# Side-chain replacements in a minibinder against a Rhodocyclales HPt domain-containing protein

The target was an HPt domain-containing protein from Rhodocyclales.

Target sequence: MLDRPELWWQAVGFFVHHFSDWKDNWRNAIGDDHAERRQVHSIRSAAANVGAKMLAGQAERMEQVLLRRLDGSDDEIPAVWREELAAAFDVAWGCAARAWQDAGSDLPELS

Starting binder sequence: MTLKERLIAITEKGDREGKSAKEIQKMLEAEFYKSTGSEKKVKIFRKLFFFHMENNPEPDADTIIDFIDFADYVFNN

Predicted starting complex, target first:
């Protein structure tokens, strides 16, 4: 049975493996508010699960603007917000990937 | 359809019908049990759901879809 440290470690593994290409996928979505919002929403969730609060916060403020834009506003996303989001991702994912490599990939198989 | 795809479809349908996250959770657990036949796996699925929701307050349907991706990883890796 998974306890909370094991649940957290599963979230780290998911973040490392599922989101390795996230920056490329996100950058390809820029220009399409629906697509960019979906990318930003998913990274916000993954970041929250692993405790990457800076990344989650940067993603959340982007998502709020994108939601207002999808609802008809003319709000703009400052260019620096996208730069800060990319930097926050690099820090969080890099740290998670290093932790995963150092500990190995010995999480239980739940087949 | 894969189990993951069925769970996503259930979530999207529940959202269109105005069902609560708790109602959708129960529907997902039922489908997960139908597919796995394992009460032990359903218990783990439920723990993952609560963990995800604690970290993502004020969840919407997209939050549940993100959970389904997470659960799929856990049960296939």
């Amino acid at each position: 049975m998974l306890d909370r440290p094991e649940l957290w470690w599963q979230a780290v593994g998911f973040f490392v493996h599922h989101f390795s290409d996230w920056k490329d996928n996100w950058r390809n979505a820029i220009g399409d508010d629906h697509a960019e919002r979906r990318q930003v929403h998913s990274i916000r969730s993954a970041a929250a699960n692993v405790g990457a609060k800076m990344l989650a916060g940067q993603a959340e403020r982007m998502e709020q603007v994108l939601l207002r834009r999808l609802d008809g506003s003319d709000d703009e996303i400052p260019a620096v917000w996208r730069e800060e989001l990319a930097a926050a991702f690099d820090v969080a994912w890099g740290c998670a990937a290093r932790a995963w490599q150092d500990a190995g990939s010995d999480l239980p198989e739940l087949s | 359809m894969t189990l993951k795809e069925r769970l996503i479809a259930i979530t999207e349908k529940g959202d269109r019908e105005g069902k609560s996250a708790k109602e959708i959770q129960k529907m997902l657990e039922a489908e997960f049990y139908k597919s796995t036949g394992s009460e032990k796996k359903v218990k783990i699925f439920r723990k993952l759901f609560f963990f995800h929701m604690e970290n993502n307050p004020e969840p919407d349907a997209d939050t549940i879809i993100d959970f389904i991706d997470f659960a799929d990883y856990v049960f296939n890796n």

All structures and outcomes here were computed, and none was confirmed by experiment.

## Trial 1: Y73M

For the Y73M variant, predicted binding was far worse than for the starting design, the initial baseline. Y73, on binder helix 4, had lain against target G13, F14 and H17 and hydrogen-bonded to H17. Methionine offers neither the ring nor the hydroxyl, and the variant could not be placed reliably on the target.

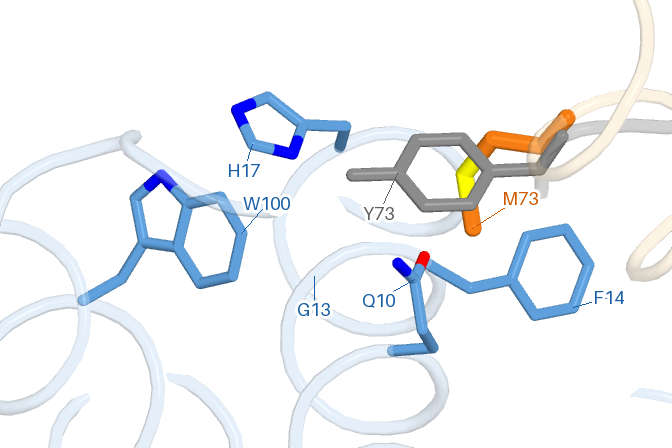
Y73M laid onto the earlier design's pose near target G13, F14 and H17, with the old side chain gray, the new one orange and target residues blue. Here and below, any dashes link polar atoms that lie close in one sampled model; the description keeps to bonds found in a majority of the models.

## Trial 2: Y73A

Variant Y73A had much lower predicted affinity than the baseline. No dependable binding mode emerged, plausibly because a methyl group cannot cover the target surface that tyrosine spanned from G13 to H17.

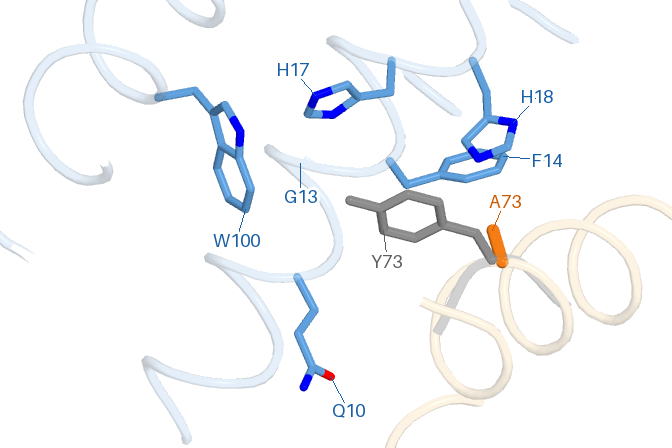
Y73A beside target G13, F14, H17 and H18.

## Trial 3: Y73R

Following Y73R, the binder was expected to bind far less tightly. Arginine is long and can donate hydrogen bonds, yet the binder's placement was again uncertain. Taken with methionine and alanine, this suggested that the patch favored tyrosine's flat ring, perhaps together with its hydroxyl. Y73 stayed.

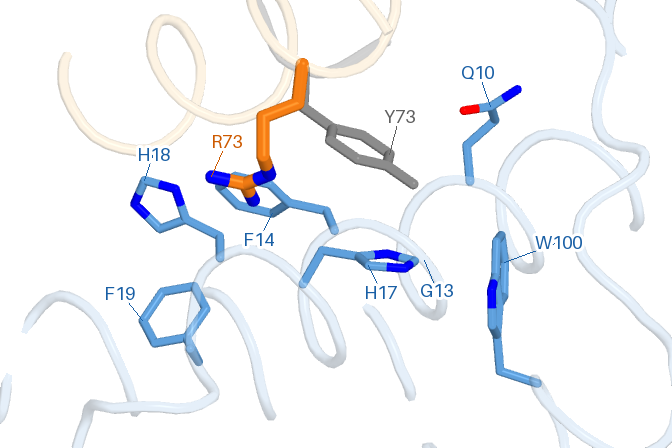
Y73R superposed on the earlier design's pose, near target G13, F14 and H17.

## Trial 4: H52E and V74M

The computed outcome of H52E with V74M was a strongly destabilized complex. H52, on binder helix 3, had hydrogen-bonded to target N49, while V74, on helix 4, had rested against target Q10 and L110. With no trustworthy model of the new interface, the added charge could not be separated from the added length. Neither replacement was kept.

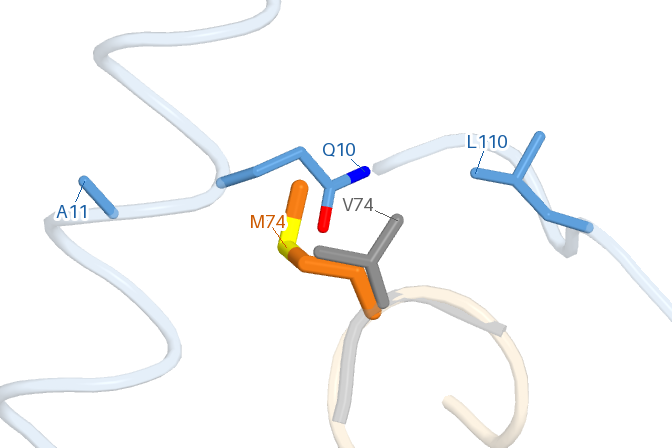
V74M laid onto the earlier design's pose, near target Q10, A11 and L110.

## Trial 5: N55I

N55I appeared highly detrimental to predicted binding. N55, on binder helix 3, had contacted target A48 and N49 and hydrogen-bonded to the latter. Isoleucine trades the amide for a branched hydrocarbon, so either polarity or shape may have mattered, but the variant's orientation was too uncertain to tell. The baseline stood.

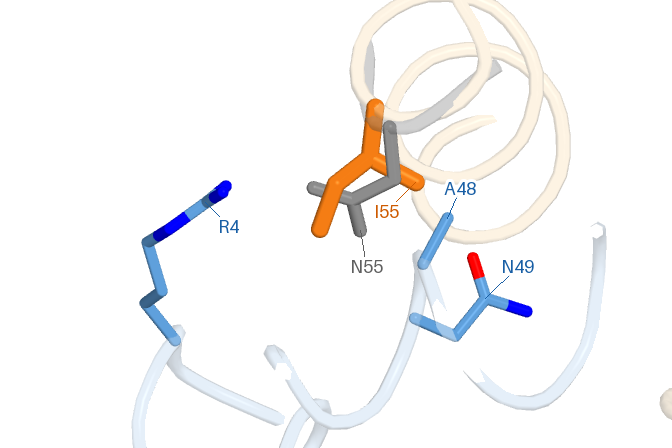
N55I overlaid on the earlier design's pose, beside target R4, A48 and N49.

## Trial 6: I44D and F51Q

For the variant carrying I44D and F51Q, the modelled interface bound far worse. On binder helix 3, I44 had touched target L2 and L110, whereas D44 found no lasting partner. F51 had nestled among target R4, L7, W8, A11 and N49, whereas Q51 met L2 and L7 and hydrogen-bonded to the D3 backbone. Binder E54 also lost its salt bridge to target R4, and binder N55 its packing against target A48 and N49. Loss of hydrophobic contact was a likely cause, though neither replacement was isolated. Both were dropped.

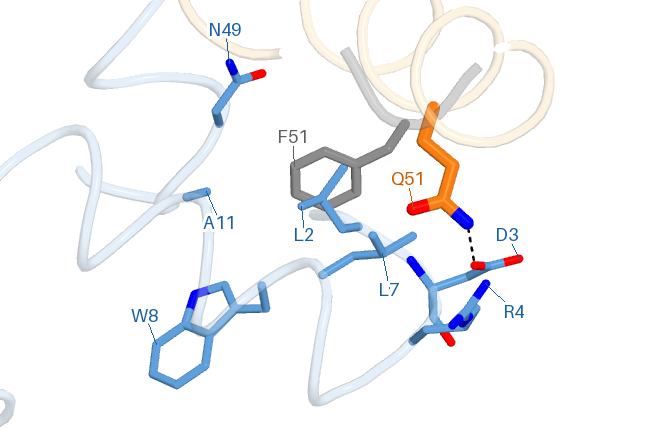
F51Q among target L2, D3, L7, W8, A11 and N49.

## Trial 7: K47R

Variant K47R had a predicted affinity similar to the baseline's. Like lysine, arginine at this helix 3 position leaned on target M1 and hydrogen-bonded to the backbone of target L2. The two long, positive side chains seemed interchangeable, and the baseline was unchanged.

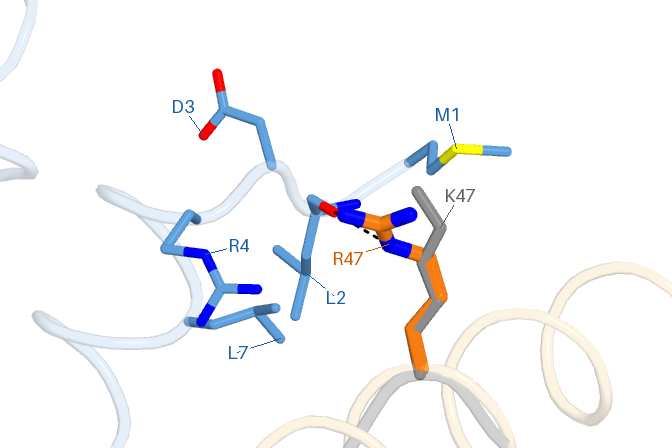
K47R near target M1, L2 and R4.

## Trial 8: V74W

Following V74W, the binder was predicted to hold the target much less tightly. Valine had fitted against target Q10 and L110, while the tryptophan variant had no well-defined place on the target. The indole may have been too bulky for the site, and V74 remained.

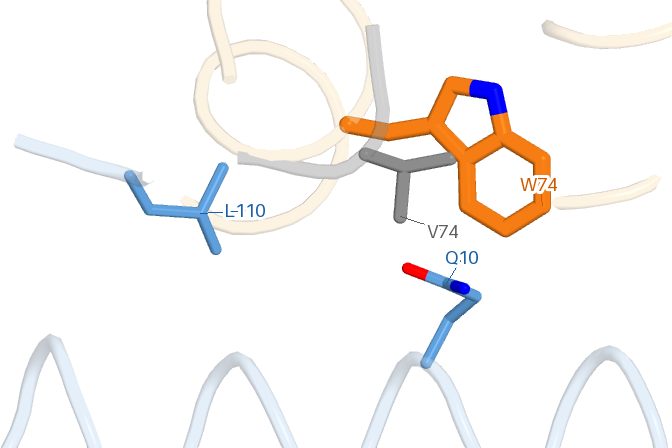
V74W beside target Q10 and L110.

## Trial 9: K47Q

The predicted outcome of K47Q was a more stable complex. Glutamine preserved the contact with target M1 and the hydrogen bond to the target L2 backbone, and added packing against L2. A shorter, neutral amide may have suited this spot because it could hydrogen-bond without bringing positive charge near target R4. This variant became the baseline.

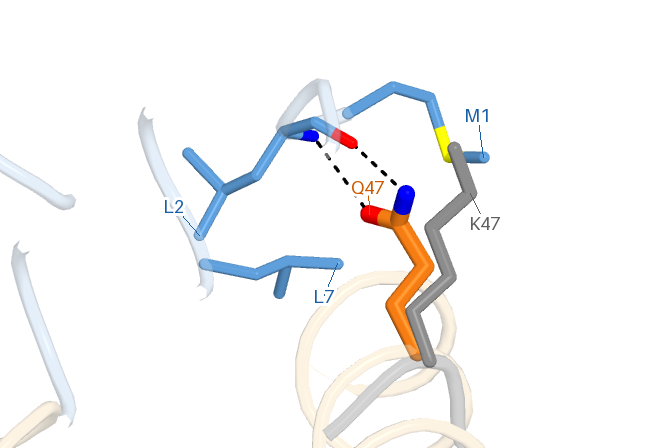
K47Q near target M1, L2 and L7.

## Trial 10: D62S

D62S appeared very damaging to computed binding. D62, on binder helix 4, had formed a salt bridge with target R37 and lain against H41. Serine still touched H41 but offered R37 only a hydrogen bond. Elsewhere, binder H52, T63 and D66 gained hydrogen bonds to target S45, H41 and S42, respectively, while binder D66 lost its bond to S45 and binder Q47 its packing against target M1 and L2. The new bonds apparently could not make up for the charge pair and the other losses, so D62 stayed.

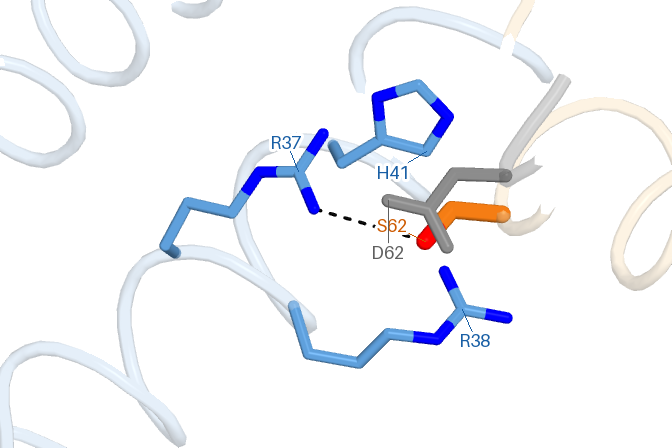
D62S beside target R37, R38 and H41.

## Trial 11: F51V and D66A

For the F51V and D66A variant, the interface was predicted to bind much worse. Binder F51 had contacted target L7, W8, A11 and N49. D66, on binder helix 4, had hydrogen-bonded to target H41 and S45 and touched S42. Shrinking both removed an aromatic surface and a carboxylate at once, and left no credible arrangement from which to apportion the loss. Neither was carried forward.

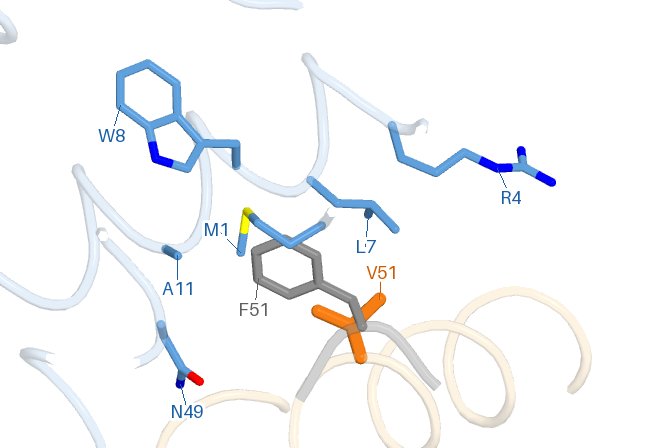
F51V among target L7, W8, A11 and N49.

## Trial 12: Q47E and V74I

The variant with Q47E and V74I had lower predicted affinity than the baseline. Binder E47 gave up glutamine's contacts with target M1 and L2 for a salt bridge to target R4. Meanwhile, binder E54 lost its own bridge to R4, and binder I44 lost touch with L2. Binder I74 met target Q10 as valine had. The new salt bridge thus seemed merely to displace an existing one, although a cost from the larger isoleucine could not be excluded. The baseline stood.

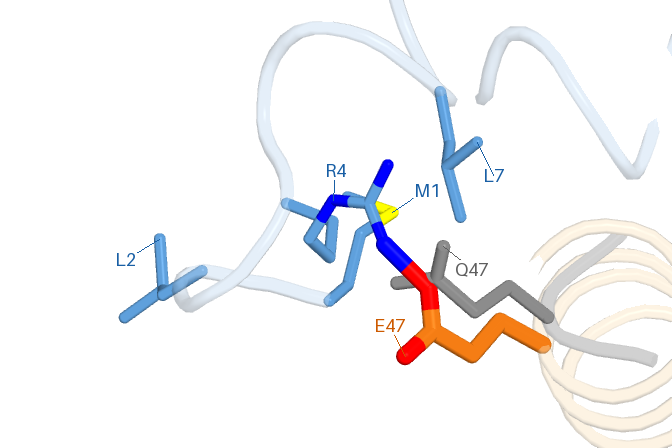
Q47E near target M1, L2 and R4.

## Trial 13: Q47L

Following Q47L, the binder was expected to bind far more weakly. Leucine is close to glutamine in size, but its side chain cannot hydrogen-bond to the target L2 backbone, and no reliable complex emerged. Since lysine, arginine and glutamine had all made that bond, a polar tip probably mattered here. Q47 was retained.

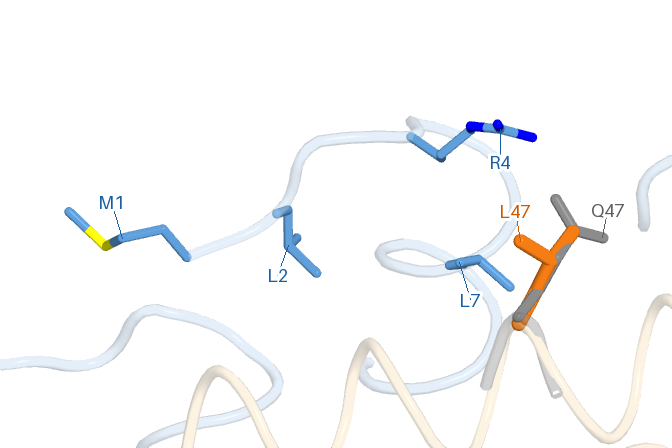
Q47L near target M1, L2, R4 and L7.

## Trial 14: F70L and N77Q

The modelled outcome of F70L with N77Q was a stabilized complex. F70, on binder helix 4, had touched target Q10, A11 and F14, while the smaller leucine kept only F14. At the binder's C terminus, N77 had lacked a steady partner, whereas the longer Q77 hydrogen-bonded to target Q10. Binder Q47 also gained contact with target L7, and binder F51 with target R4. Leucine may have left room for Q10 to meet glutamine, but neither replacement was tested alone. Both entered the baseline.

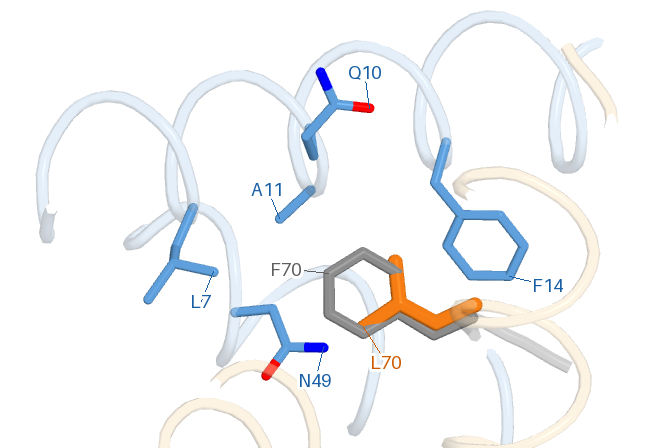
F70L beside target Q10, A11 and F14.

## Trial 15: S20T

S20T appeared inconsequential for predicted binding. Neither serine nor threonine in this binder loop made persistent contact with the target, so the extra methyl group presumably had little to act on. S20 stayed.

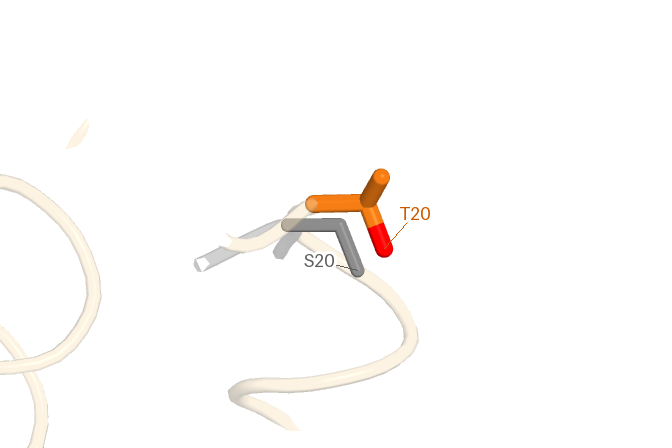
S20T, with no target residue close enough to be drawn.

## Trial 16: D69E

For the D69E variant, the interface was computed to bind better. On binder helix 4, glutamate lay against target F14 as aspartate had, with the same charge and slightly more reach, so the local contacts did not explain the gain. Farther away, binder Q47 acquired a hydrogen bond to target R4, while binder K43 and Q47 lost contact with target M1, and binder I44 with target L2. D69E joined the baseline.

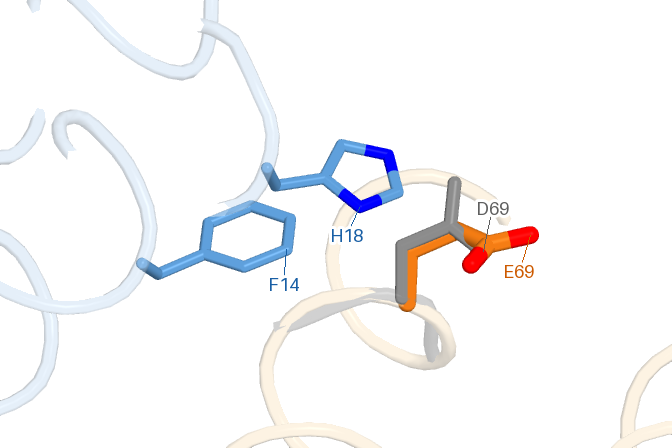
D69E beside target F14 and H18.

## Trial 17: T63Y

Variant T63Y had lower expected affinity than the baseline. T63, on binder helix 4, had only grazed target H41, whereas tyrosine lay against target S45. Binder I44 shifted from target L110 to L2, and binder N55 lost its packing against target N49. Binder Q47 exchanged its hydrogen bond to target R4 for one to the L2 backbone and a contact with L7. The large ring may have nudged the whole binder out of its preferred seat, and it was not kept.

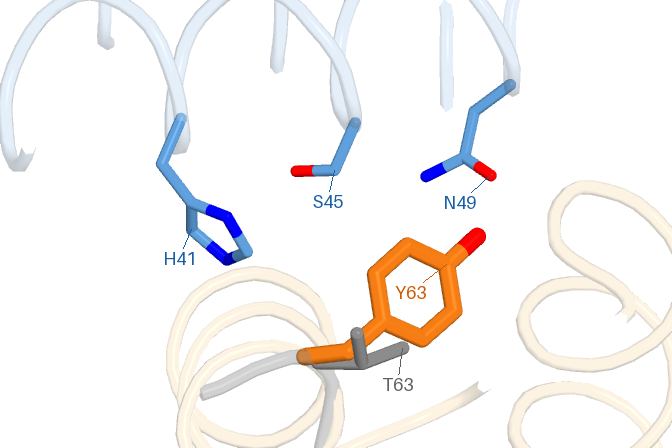
T63Y near target H41, S45 and N49.

## Trial 18: D66T

Following D66T, the binder was predicted to bind much less tightly. Threonine stayed against target S45 but lost aspartate's hydrogen bonds to target H41 and S45. A new bond from binder N56 to S45 did not compensate, suggesting that a hydroxyl was a poor substitute for the carboxylate. D66 was retained.

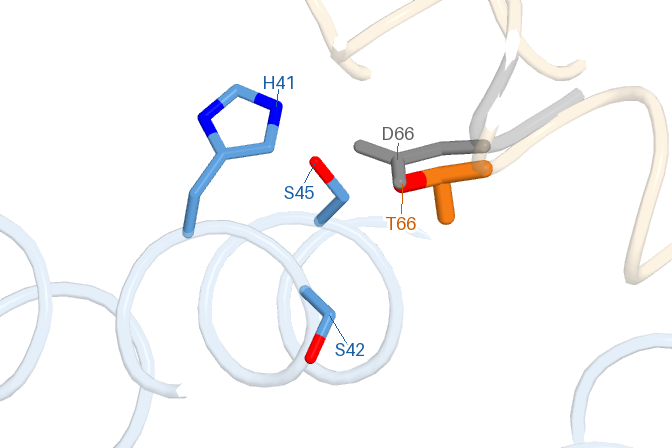
D66T beside target H41, S42 and S45.

## The final design

The best design carried K47Q, D69E, F70L and N77Q, and was predicted to bind far better than the start, with a confidently modelled interface.

Final binder sequence: MTLKERLIAITEKGDREGKSAKEIQKMLEAEFYKSTGSEKKVKIFRQLFFFHMENNPEPDADTIIDFIELADYVFNQ

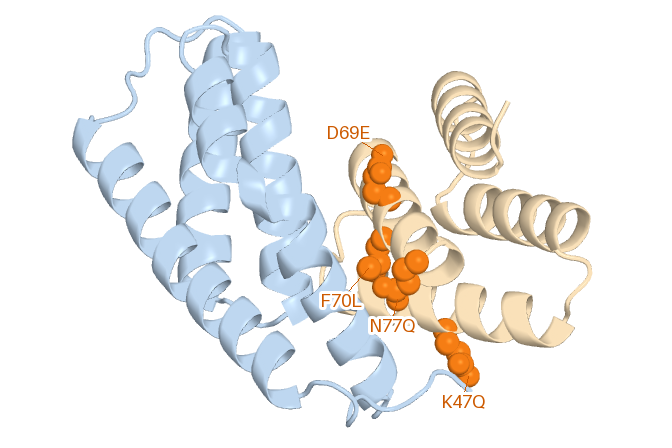
The whole final complex, with the target pale blue, the binder pale orange and the side chains that differ from the start as orange spheres.

## What this target wants from a binder

The predictions favored an interface carried by binder helices 3 and 4. On helix 4, single replacements gave the clearest support for tyrosine at 73, against target G13, F14 and H17, and for aspartates at 62 and 66, facing target R37, H41 and S45. Glutamate was preferred to aspartate at 69, and leucine at 70 was favored jointly with glutamine at 77, which reached target Q10.

On helix 3, the predictions preferred a neutral, hydrogen-bonding glutamine at 47, near the target's N terminus. They also favored asparagine at 55 against target A48 and N49, although its hydrogen bond was absent from the final model. Binder H52 and the loop residue N56 hydrogen-bonded to N49, while hydrophobic I44 covered target L110 and aromatic F51 covered target L7, W8 and A11. The case for binder positions 44, 51 and 52 rested on paired replacements, and 56 was never varied.

The predictions argued against removing the ring at 73, exchanging the carboxylates at 62 or 66 for hydroxyls, putting aliphatic side chains at 47 or 55, and adding large aromatics at 63 or 74. A new contact was no guarantee of better predicted binding when established ones were lost along with it.